User: The target is the Methyltransferase type 11 domain-containing protein from Actinomycetes, and the binder is a 76-residue minibinder.
Target sequence: MDLRLPYEDNSFDLVISDQVFEHVLDQVTAFSELYRITKPGGHGLHFIPARYMPIEGHIAIPFGGVMQHRWWYKLWASAGVCNEGQKQRECSSDEIADEDAYFAVEATRYVPTSCYRVVWNRIGFEYRFVEEEFLRGHERPLMRNLGRVGLPIIWLYRTFRSRVVYLHKPGP
Starting binder, the first template: MRKWTEERKKKVEEGIKEGVEELKKEEGLSDEEAEKFRNKLIAIVRNPDQRIFLFDPVKLSKSMLKKILKLMNEII

The predicted pose of the binder on its target:
Amino acid sequence: MDLRLPYEDNSFDLVISDQVFEHVLDQVTAFSELYRITKPGGHGLHFIPARYMPIEGHIAIPFGGVMQHRWWYKLWASAGVCNEGQKQRECSSDEIADEDAYFAVEATRYVPTSCYRVVWNRIGFEYRFVEEEFLRGHERPLMRNLGRVGLPIIWLYRTFRSRVVYLHKPGP
Amino acid sequence: MRKWTEERKKKVEEGIKEGVEELKKEEGLSDEEAEKFRNKLIAIVRNPDQRIFLFDPVKLSKSMLKKILKLMNEII
């Protein structure tokens, strides 16, 4: 991934990203670039899939992003679980397991939340997780109600569904 | 992931327009500032492959950031 963005230093007041950083190998360089292009006092809002997300988007297998083992992929592939492209190509269970293992290694990384905190602290971003605010404004009533329950539900959401982080670049 | 029906896209765009008008009133944005912000949010709906969104000169308060979070619920 080319991590040098074609923008000048201190150009933007707000940077929003959706499902970007699970595809980034070098988190320090990527967030350093966001820090560089963000104005002092500027803001970031980043939507990052949870480390333990039970349904991975392009690997159809339950916990496919966390249980990155061929035997796990083979188990579910033998039960007929595969993505639409694999179904259309009529892939065997061995072909499905090999493809899913490849995607897990090469295409997507579900980084621990503690690693993101280390990265943001190292670069100089101030950060705050805002899943509660995000859920309380959710379009679906069930999700709004979950956001009102408090820390146990917020922890479950952050751990198994999505991380929503607000970043702030300190002023001069 | 943002592969929506045309009906869903239209609903989300109307929600963005209403939300930005509310922000404009509450934060004192000029017509130009509000239009620019609205157009960038609408571009998110119309460009489903775009994942990074960059906003230049926008005056942001904590109240505005909370409303942006609410709008992003409808977008993502």
């Amino acid at each position: 991934m080319d991590l040098r963005l074609p923008y000048e230093d201190n150009s933007f007041d707000l940077v929003i990203s959706d499902q970007v950083f699970e595809h980034v190998l070098d988190q320090v360089t990527a967030f350093s670039e966001l820090y560089r292009i963000t104005k002092p006092g500027g803001h970031g809002l980043h939507f990052i899939p949870a480390r333990y997300m039970p349904i991975e988007g392009h690997i159809a297998i339950p916990f496919g992003g966390v249980m990155q083992h061929r035997w796990w992929y083979k188990l579910w592939a033998s039960a007929g679980v595969c993505n639409e492209g694999q179904k259309q190509r009529e892939c065997s269970s061995d072909e499905i397991a090999d493809e899913d293992a490849y995607f897990a290694v090469e295409a997507t990384r579900y980084v621990p939340t503690s690693c993101y905190r280390v990265v943001w602290n190292r670069i100089g971003f101030e950060y705050r997780f805002v899943e509660e605010e995000f859920l309380r404004g959710h379009e679906r009533p069930l999700m709004r109600n979950l956001g009102r329950v408090g820390l146990p539900i917020i922890w479950l959401y952050r751990t198994f569904r999505s991380r929503v982080v607000y970043l702030h670049k300190p002023g001069p | 992931m943002r592969k929506w029906t045309e009906e869903r896209k239209k609903k989300v765009e109307e929600g963005i327009k209403e939300g930005v008008e509310e922000l404009k009133k509450e934060e004192g944005l000029s017509d130009e500032e509000a239009e620019k912000f609205r157009n960038k949010l609408i571009a998110i709906v119309r460009n489903p492959d775009q994942r990074i969104f960059l906003f230049d000169p926008v005056k942001l308060s904590k109240s505005m950031l909370k409303k942006i979070l609410k709008l992003m619920n409808e977008i993502i």
Every structure and every verdict on binding here comes from computation; none has been measured at the bench. First variant: Asn73Leu, in the binder's third helix. What happens?

Advisor: Predicted affinity is lower. In the template, the Asn73 side chain hydrogen-bonds to the backbone of target Phe134 and Gly137, and it also packs against Phe134, Gly137 and His138. Leucine cannot form those hydrogen bonds, which probably explains the drop, though the variant's own placement is too uncertain to read contacts from. The template stays as it is.

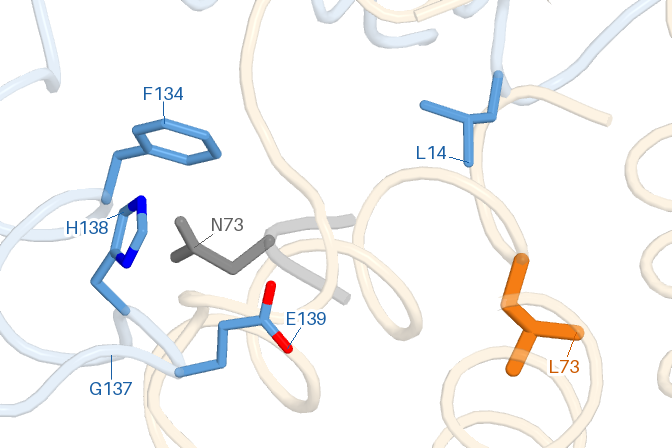
Asn73Leu laid onto the template's pose, with the old side chain in gray, the new one in orange and target residues Leu14, Phe134, Gly137, His138 and Glu139 in blue. Throughout, dashed lines are the polar contacts of just the one model drawn; the discussion ignores those that don't recur across predictions.

User: Next is Arg51Ser, in the loop just before the binder's strand.

Advisor: This one also has lower predicted affinity. Arg51 shares a backbone-to-backbone hydrogen bond with target Asp18 and rests its side chain against the same residue. Serine is short and uncharged, so it likely gives up the long, positive partner that suits an aspartate. No reliable pose comes out for the variant, so that remains an inference. The template is unchanged.

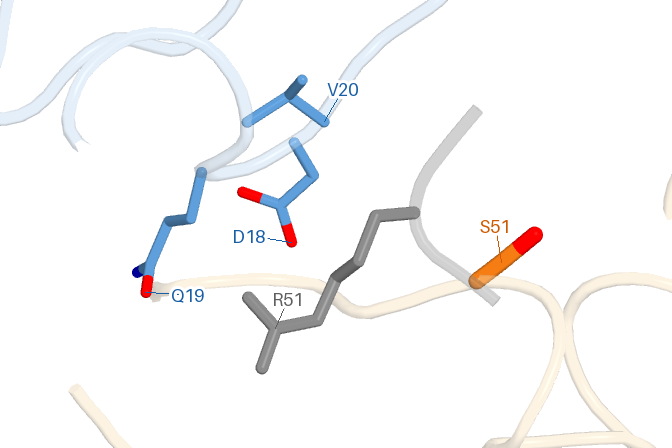
Arg51Ser laid onto the template's pose, near target residues Asp18, Gln19 and Val20.

User: Pro57Leu, in the loop that follows the strand?

Advisor: Predicted affinity is higher, and Leu57 joins the template. Pro57 has only a faint contact with target Asp13, whereas Leu57 makes a hydrogen bond to Asp13 through its own backbone. There is a cost nearby: Val58 loses its backbone bond to Asp13, and Asp56 no longer packs on Phe12. Leucine is less rigid than proline, which may let the loop settle better here.

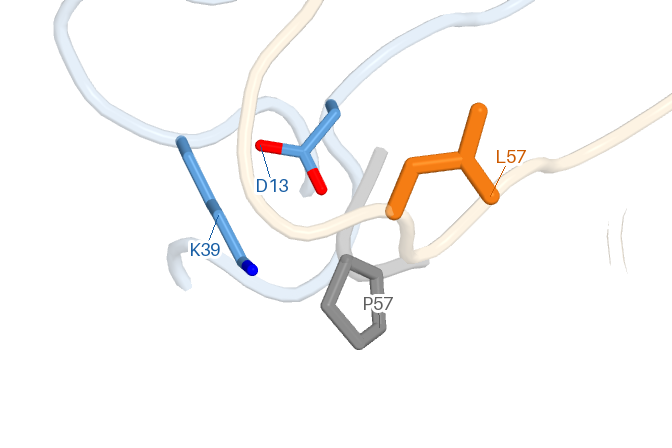
Pro57Leu, with target residues Asp13 and Lys39.

User: Ile52Leu, at the start of the strand. Same size, slightly different shape.

Advisor: Predicted affinity is about the same, so the template keeps Ile52. The isoleucine packs on target Val20; the leucine lets go of it and only grazes Val15, Ile16 and Ser17. Since both side chains are greasy and equal in size, a near tie is unsurprising.

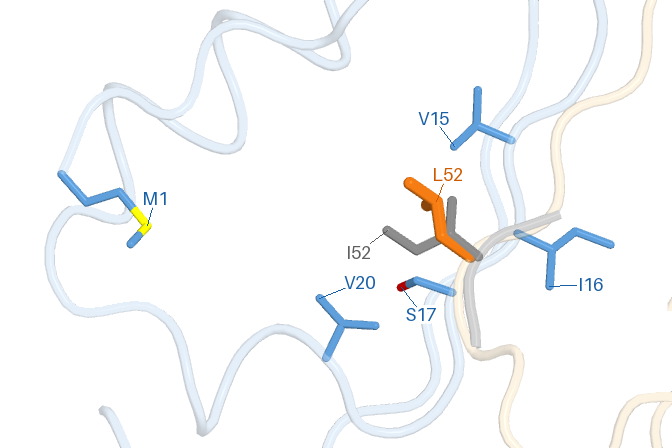
Ile52Leu, with target residues Met1, Val15, Ile16, Ser17 and Val20.

User: Phe55Trp, at the far end of that strand?

Advisor: Here predicted affinity is much lower. Phe55 bonds backbone to backbone with target Asp13 and Leu14, while its ring packs on Leu14 and Ile16. Tryptophan is aromatic too but bulkier, and may be too large for the space. The variant has no dependable pose to confirm this. Phe55 remains in the template.

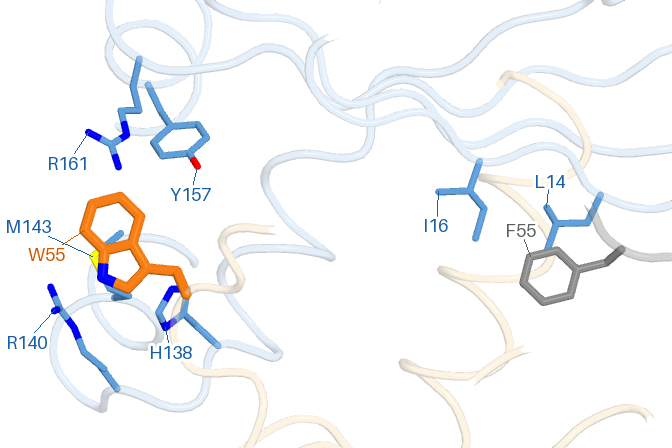
Phe55Trp laid onto the template's pose, near target residues Leu14, Ile16, His138, Arg140, Met143, Tyr157 and Arg161.

User: Now Leu60Phe, in the loop leading to the third helix.

Advisor: The mutation raises predicted affinity, and Phe60 is carried forward. Leu60 packs on target Asp13, Leu14 and His43. Phe60 keeps Leu14 and His43 but drops Asp13, and Leu65 on the third helix loses its own contact with His43. An aromatic ring plausibly suits the greasy Leu14 and the aromatic His43 better than leucine does.

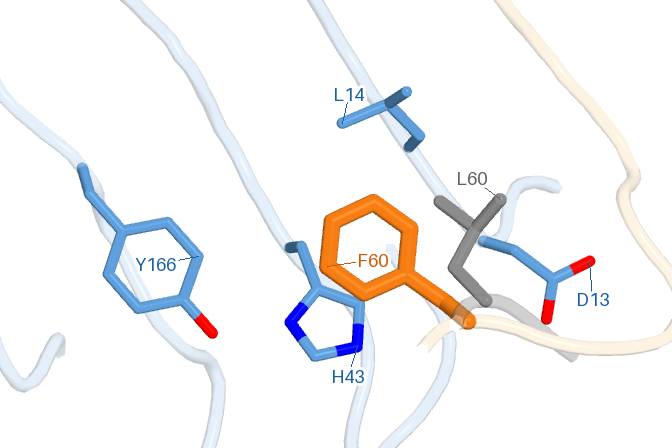
Leu60Phe, with target residues Asp13, Leu14, His43 and Tyr166.

User: Leu54Phe, in the middle of the strand?

Advisor: Lower predicted affinity, although the contacts look richer. Leu54 packs on target Tyr7, Phe12 and Val15; Phe54 keeps all three and adds Ile37. Nearby, Arg51 gains packing on Asp18, and Ile52 on Val15 and Ser17. Nothing in these contacts explains the loss. Leu54 stays in the template.

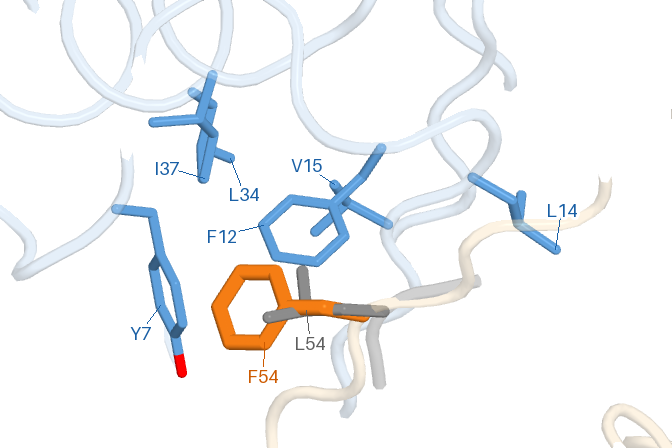
Leu54Phe, with target residues Tyr7, Phe12, Leu14, Val15, Leu34 and Ile37.

User: Three mutations together: Arg51Lys, Leu54Phe and Glu74Gln, the last in the third helix.

Advisor: Predicted affinity is much lower, and the template does not change. Before the mutations, Arg51 holds its backbone bond with target Asp18, Leu54 packs on Tyr7, Phe12 and Val15, and Glu74 sits near Glu139, a like charge. Glutamine should ease that repulsion, yet any such gain does not rescue the variant. Its pose is unreliable, and the blame cannot be divided among the three.

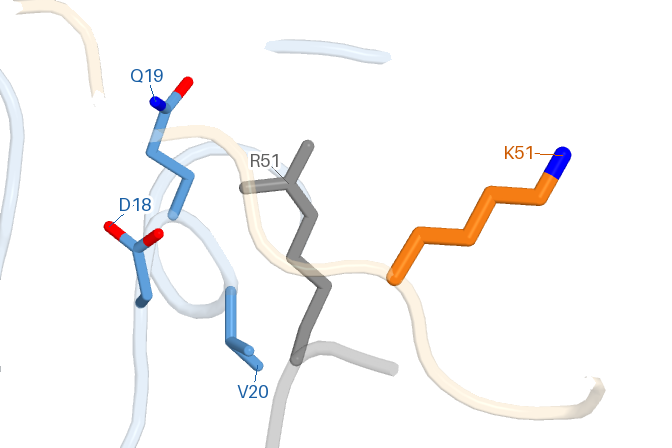
Arg51Lys from the triple variant, laid onto the template's pose near target residues Asp18, Gln19 and Val20.

User: Lys40Ser, in the second helix?

Advisor: Predicted affinity is higher, and Ser40 enters the template. Neither side chain has a lasting contact with the target, so any effect must be indirect. Around it, Leu65 gains packing on target Leu45 and Ile68 on Ile16, while Phe53 and Met72 lose theirs on Ile16. Arg2 also comes near Arg140, a like charge. These mixed shifts do not explain the gain.

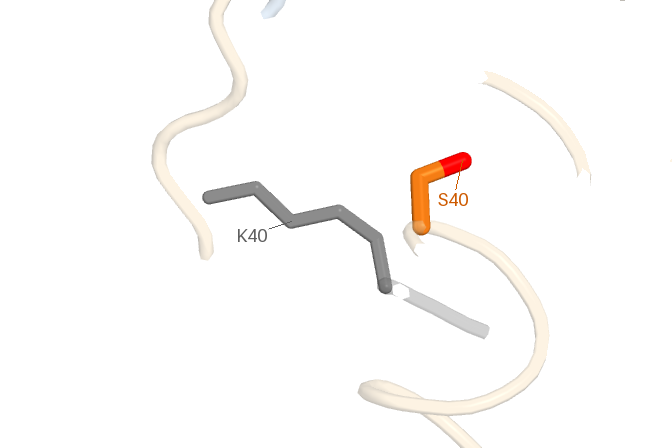
Lys40Ser, with the old binder laid onto the new pose and no target residue close enough to be drawn.

User: Another triple: Arg51Lys, Asp56Tyr in the loop after the strand, and Leu65Ile in the third helix.

Advisor: This combination has lower predicted affinity, so none of it is kept. Lys51 retains the backbone bond with target Asp18 but loses the arginine side chain's hydrogen bond to the backbone of Gln19. Tyr56 packs on Phe12 but gives up the salt bridge Asp56 makes with Lys39, along with its closeness to the like-charged Asp13. Ile65 keeps Tyr166 and loses Leu45.

Elsewhere, Arg2 and Arg8 both lose salt bridges with Glu139, while Phe53, Phe60 and Ile68 gain packing. The lost charge pairs may outweigh the new greasy contacts, but the trial cannot say which mutation matters most.

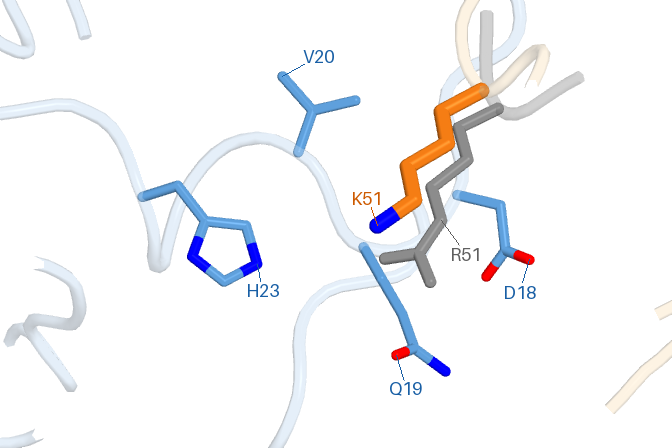
Arg51Lys from the triple variant, with target residues Asp18, Gln19, Val20 and His23.

User: Trp4Leu near the binder's start, Ile44Met in the second helix, and Leu54Phe, all at once?

Advisor: Predicted affinity is higher, and all three mutations are carried forward. Residue 4 has no steady target contact before or after. Met44 packs on target Ile16, which Ile44 only brushes. Phe54 keeps Tyr7, Phe12 and Val15 and adds Leu5 and Ile37, and Ile52 gains Ser17. More greasy contact may help, but the credit belongs to the set; Leu54Phe alone lowers the prediction in an earlier template.

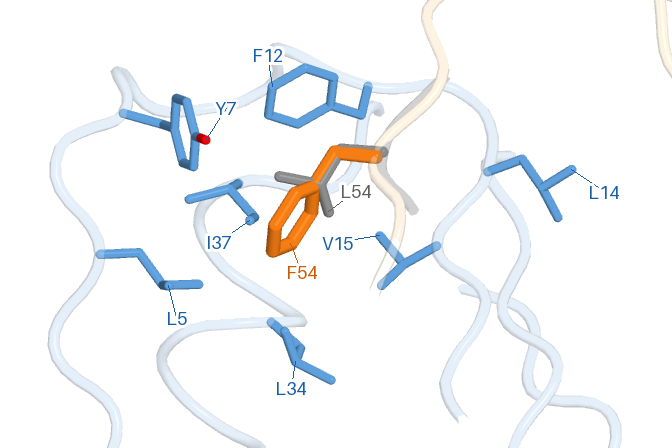
Leu54Phe from the triple variant, with target residues Leu5, Tyr7, Phe12, Leu14, Val15, Leu34 and Ile37.

User: With phenylalanine now at 54, what about Phe54His?

Advisor: Predicted affinity barely moves, and the template keeps Phe54. His54 still packs on target Tyr7 and Phe12 but loses Leu5, Val15 and Ile37. Histidine is smaller and more polar, yet still aromatic, which may be enough beside Tyr7 and Phe12.

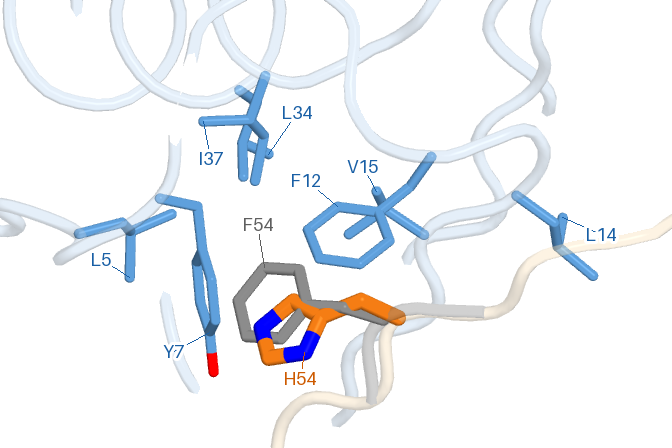
Phe54His, with target residues Leu5, Tyr7, Phe12, Leu14, Val15, Leu34 and Ile37.

User: Asp56Tyr on its own, then.

Advisor: Much lower predicted affinity. Asp56 forms a salt bridge with target Lys39, despite sitting near the like-charged Asp13. Tyr56 has no steady contact at all, and both Leu57's packing on Asp13 and Leu65's on Tyr166 disappear. Losing the charge partner for Lys39 is the likeliest reason. Asp56 stays in the template.

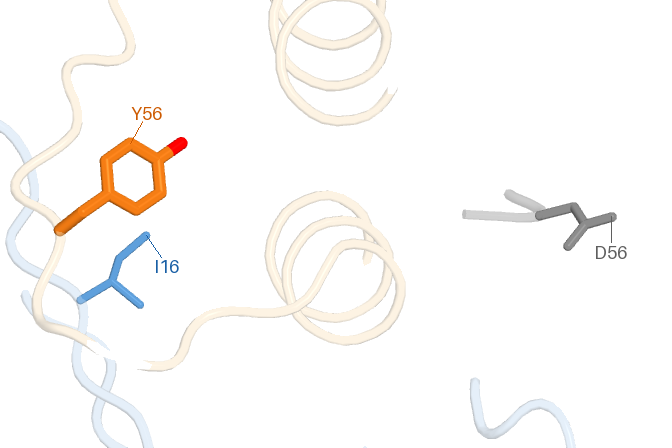
Asp56Tyr, with the old binder laid onto the new pose and target residue Ile16.

User: Phe53Ile, Phe54Gly and Phe60Gly together, trimming three aromatic rings?

Advisor: Predicted affinity is much lower, and the template stands. Ile53 keeps the backbone bond with target Ile16 and even packs on it. Gly54, however, only skims Phe12, Leu14 and Val15, and Gly60 loses Leu14 and His43. Arg51 gains a salt bridge with Asp18, but Arg2 loses one with Glu139, and Met44 no longer packs on Ile16. Glycine has no side chain to fill greasy space, a likely factor, though the three mutations are not separated.

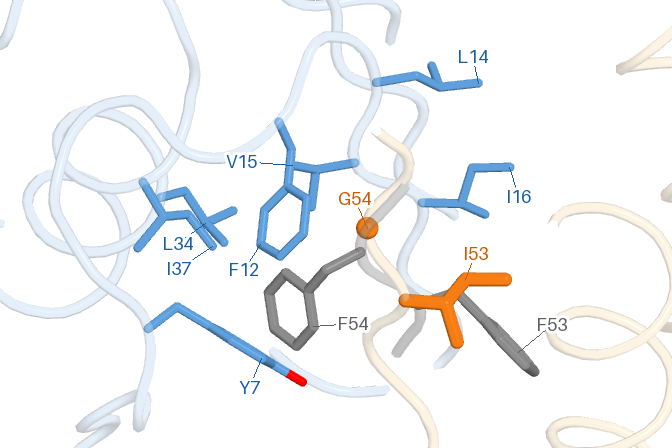
Phe54Gly and Phe53Ile, with target residues Tyr7, Phe12, Leu14, Val15, Ile16, Leu34 and Ile37.

User: Met1Arg, at the very first residue?

Advisor: Predicted affinity is lower, so Met1 remains. Both side chains make only marginal contact with target Asp18. A positive charge near an aspartate might be expected to help, but no salt bridge appears, and the contacts leave the drop unexplained.

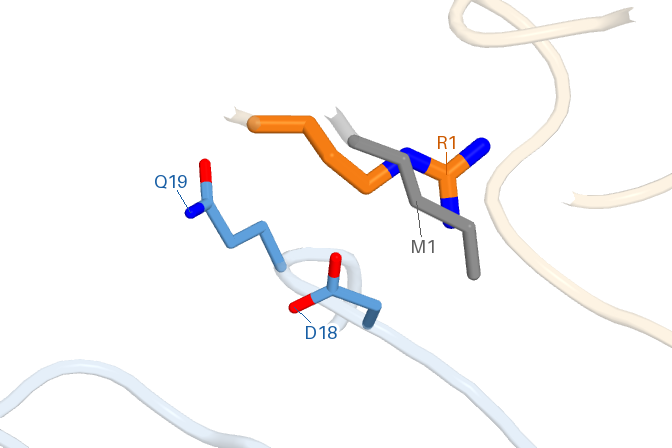
Met1Arg, with target residues Asp18 and Gln19.

User: And Ile52Met, Phe53Met and Phe54Leu together, all along the strand?

Advisor: Predicted affinity is much lower, and the template is kept. Met52 holds target Val15 and Ser17 and adds Leu34. Met53 keeps its backbone bond with Ile16 and packs on it. Leu54 loses Leu5 and Ile37, and Met44 and Ile68 both lose Ile16. Replacing two aromatic rings with flexible or smaller side chains may weaken the strand's grip, but the individual shares are unknown.

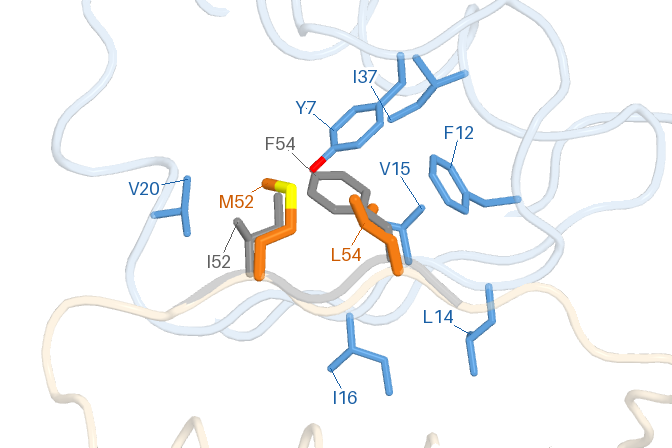
Phe54Leu and Ile52Met, with target residues Tyr7, Phe12, Leu14, Val15, Ile16, Val20 and Ile37.

User: Which design stands at the end?

Advisor: The template carrying Trp4Leu, Lys40Ser, Ile44Met, Leu54Phe, Pro57Leu and Leu60Phe. Its predicted affinity is much higher than the starting design's.
Final binder: MRKLTEERKKKVEEGIKEGVEELKKEEGLSDEEAEKFRNSLIAMVRNPDQRIFFFDLVKFSKSMLKKILKLMNEII

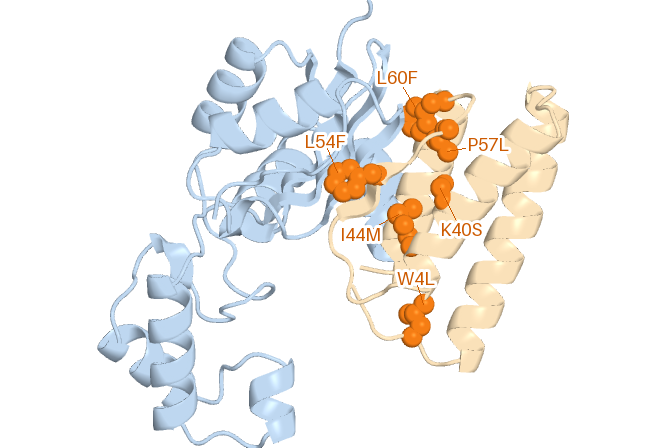
The whole final complex, with the target in pale blue, the binder in pale orange and the side chains that differ from the start as orange spheres.

User: So what does this target want from a binder?

Advisor: The predictions favor a strand, residues 52 to 55, laid along the target's own strand from Asp13 to Ser17, with a helix packed beside it. Phe55 is the clearest need there: an aromatic ring on Leu14 and Ile16, but not one as large as tryptophan. Position 52 accepts isoleucine or leucine about equally. Phe53 looks worth keeping, though its replacements are only tried in company. Position 54 faces a greasy patch around Tyr7, Phe12 and Val15. Phenylalanine and histidine score alike in the later template, but leucine does better than phenylalanine in an earlier one, so the best choice depends on its surroundings.

Around the strand, polar and charged residues matter. Keep Asp56 to pair with Lys39; tyrosine there is costly. Keep Arg51 beside Asp18 and Gln19: serine lowers the prediction, and lysine appears only in combinations that do worse. On the third helix, keep Asn73, whose side chain bonds to the backbone of Phe134 and Gly137; a purely greasy leucine loses that.

In the following loop, leucine is favored over proline at 57, and phenylalanine over leucine at 60, against Leu14 and His43. Ser40 is favored over Lys40 without touching the target, and Met1Arg is unfavorable despite a nearby aspartate, so contacts alone do not tell the whole story. Avoid swapping out polar anchors for greasy bulk, and be wary of changing several strand residues at once.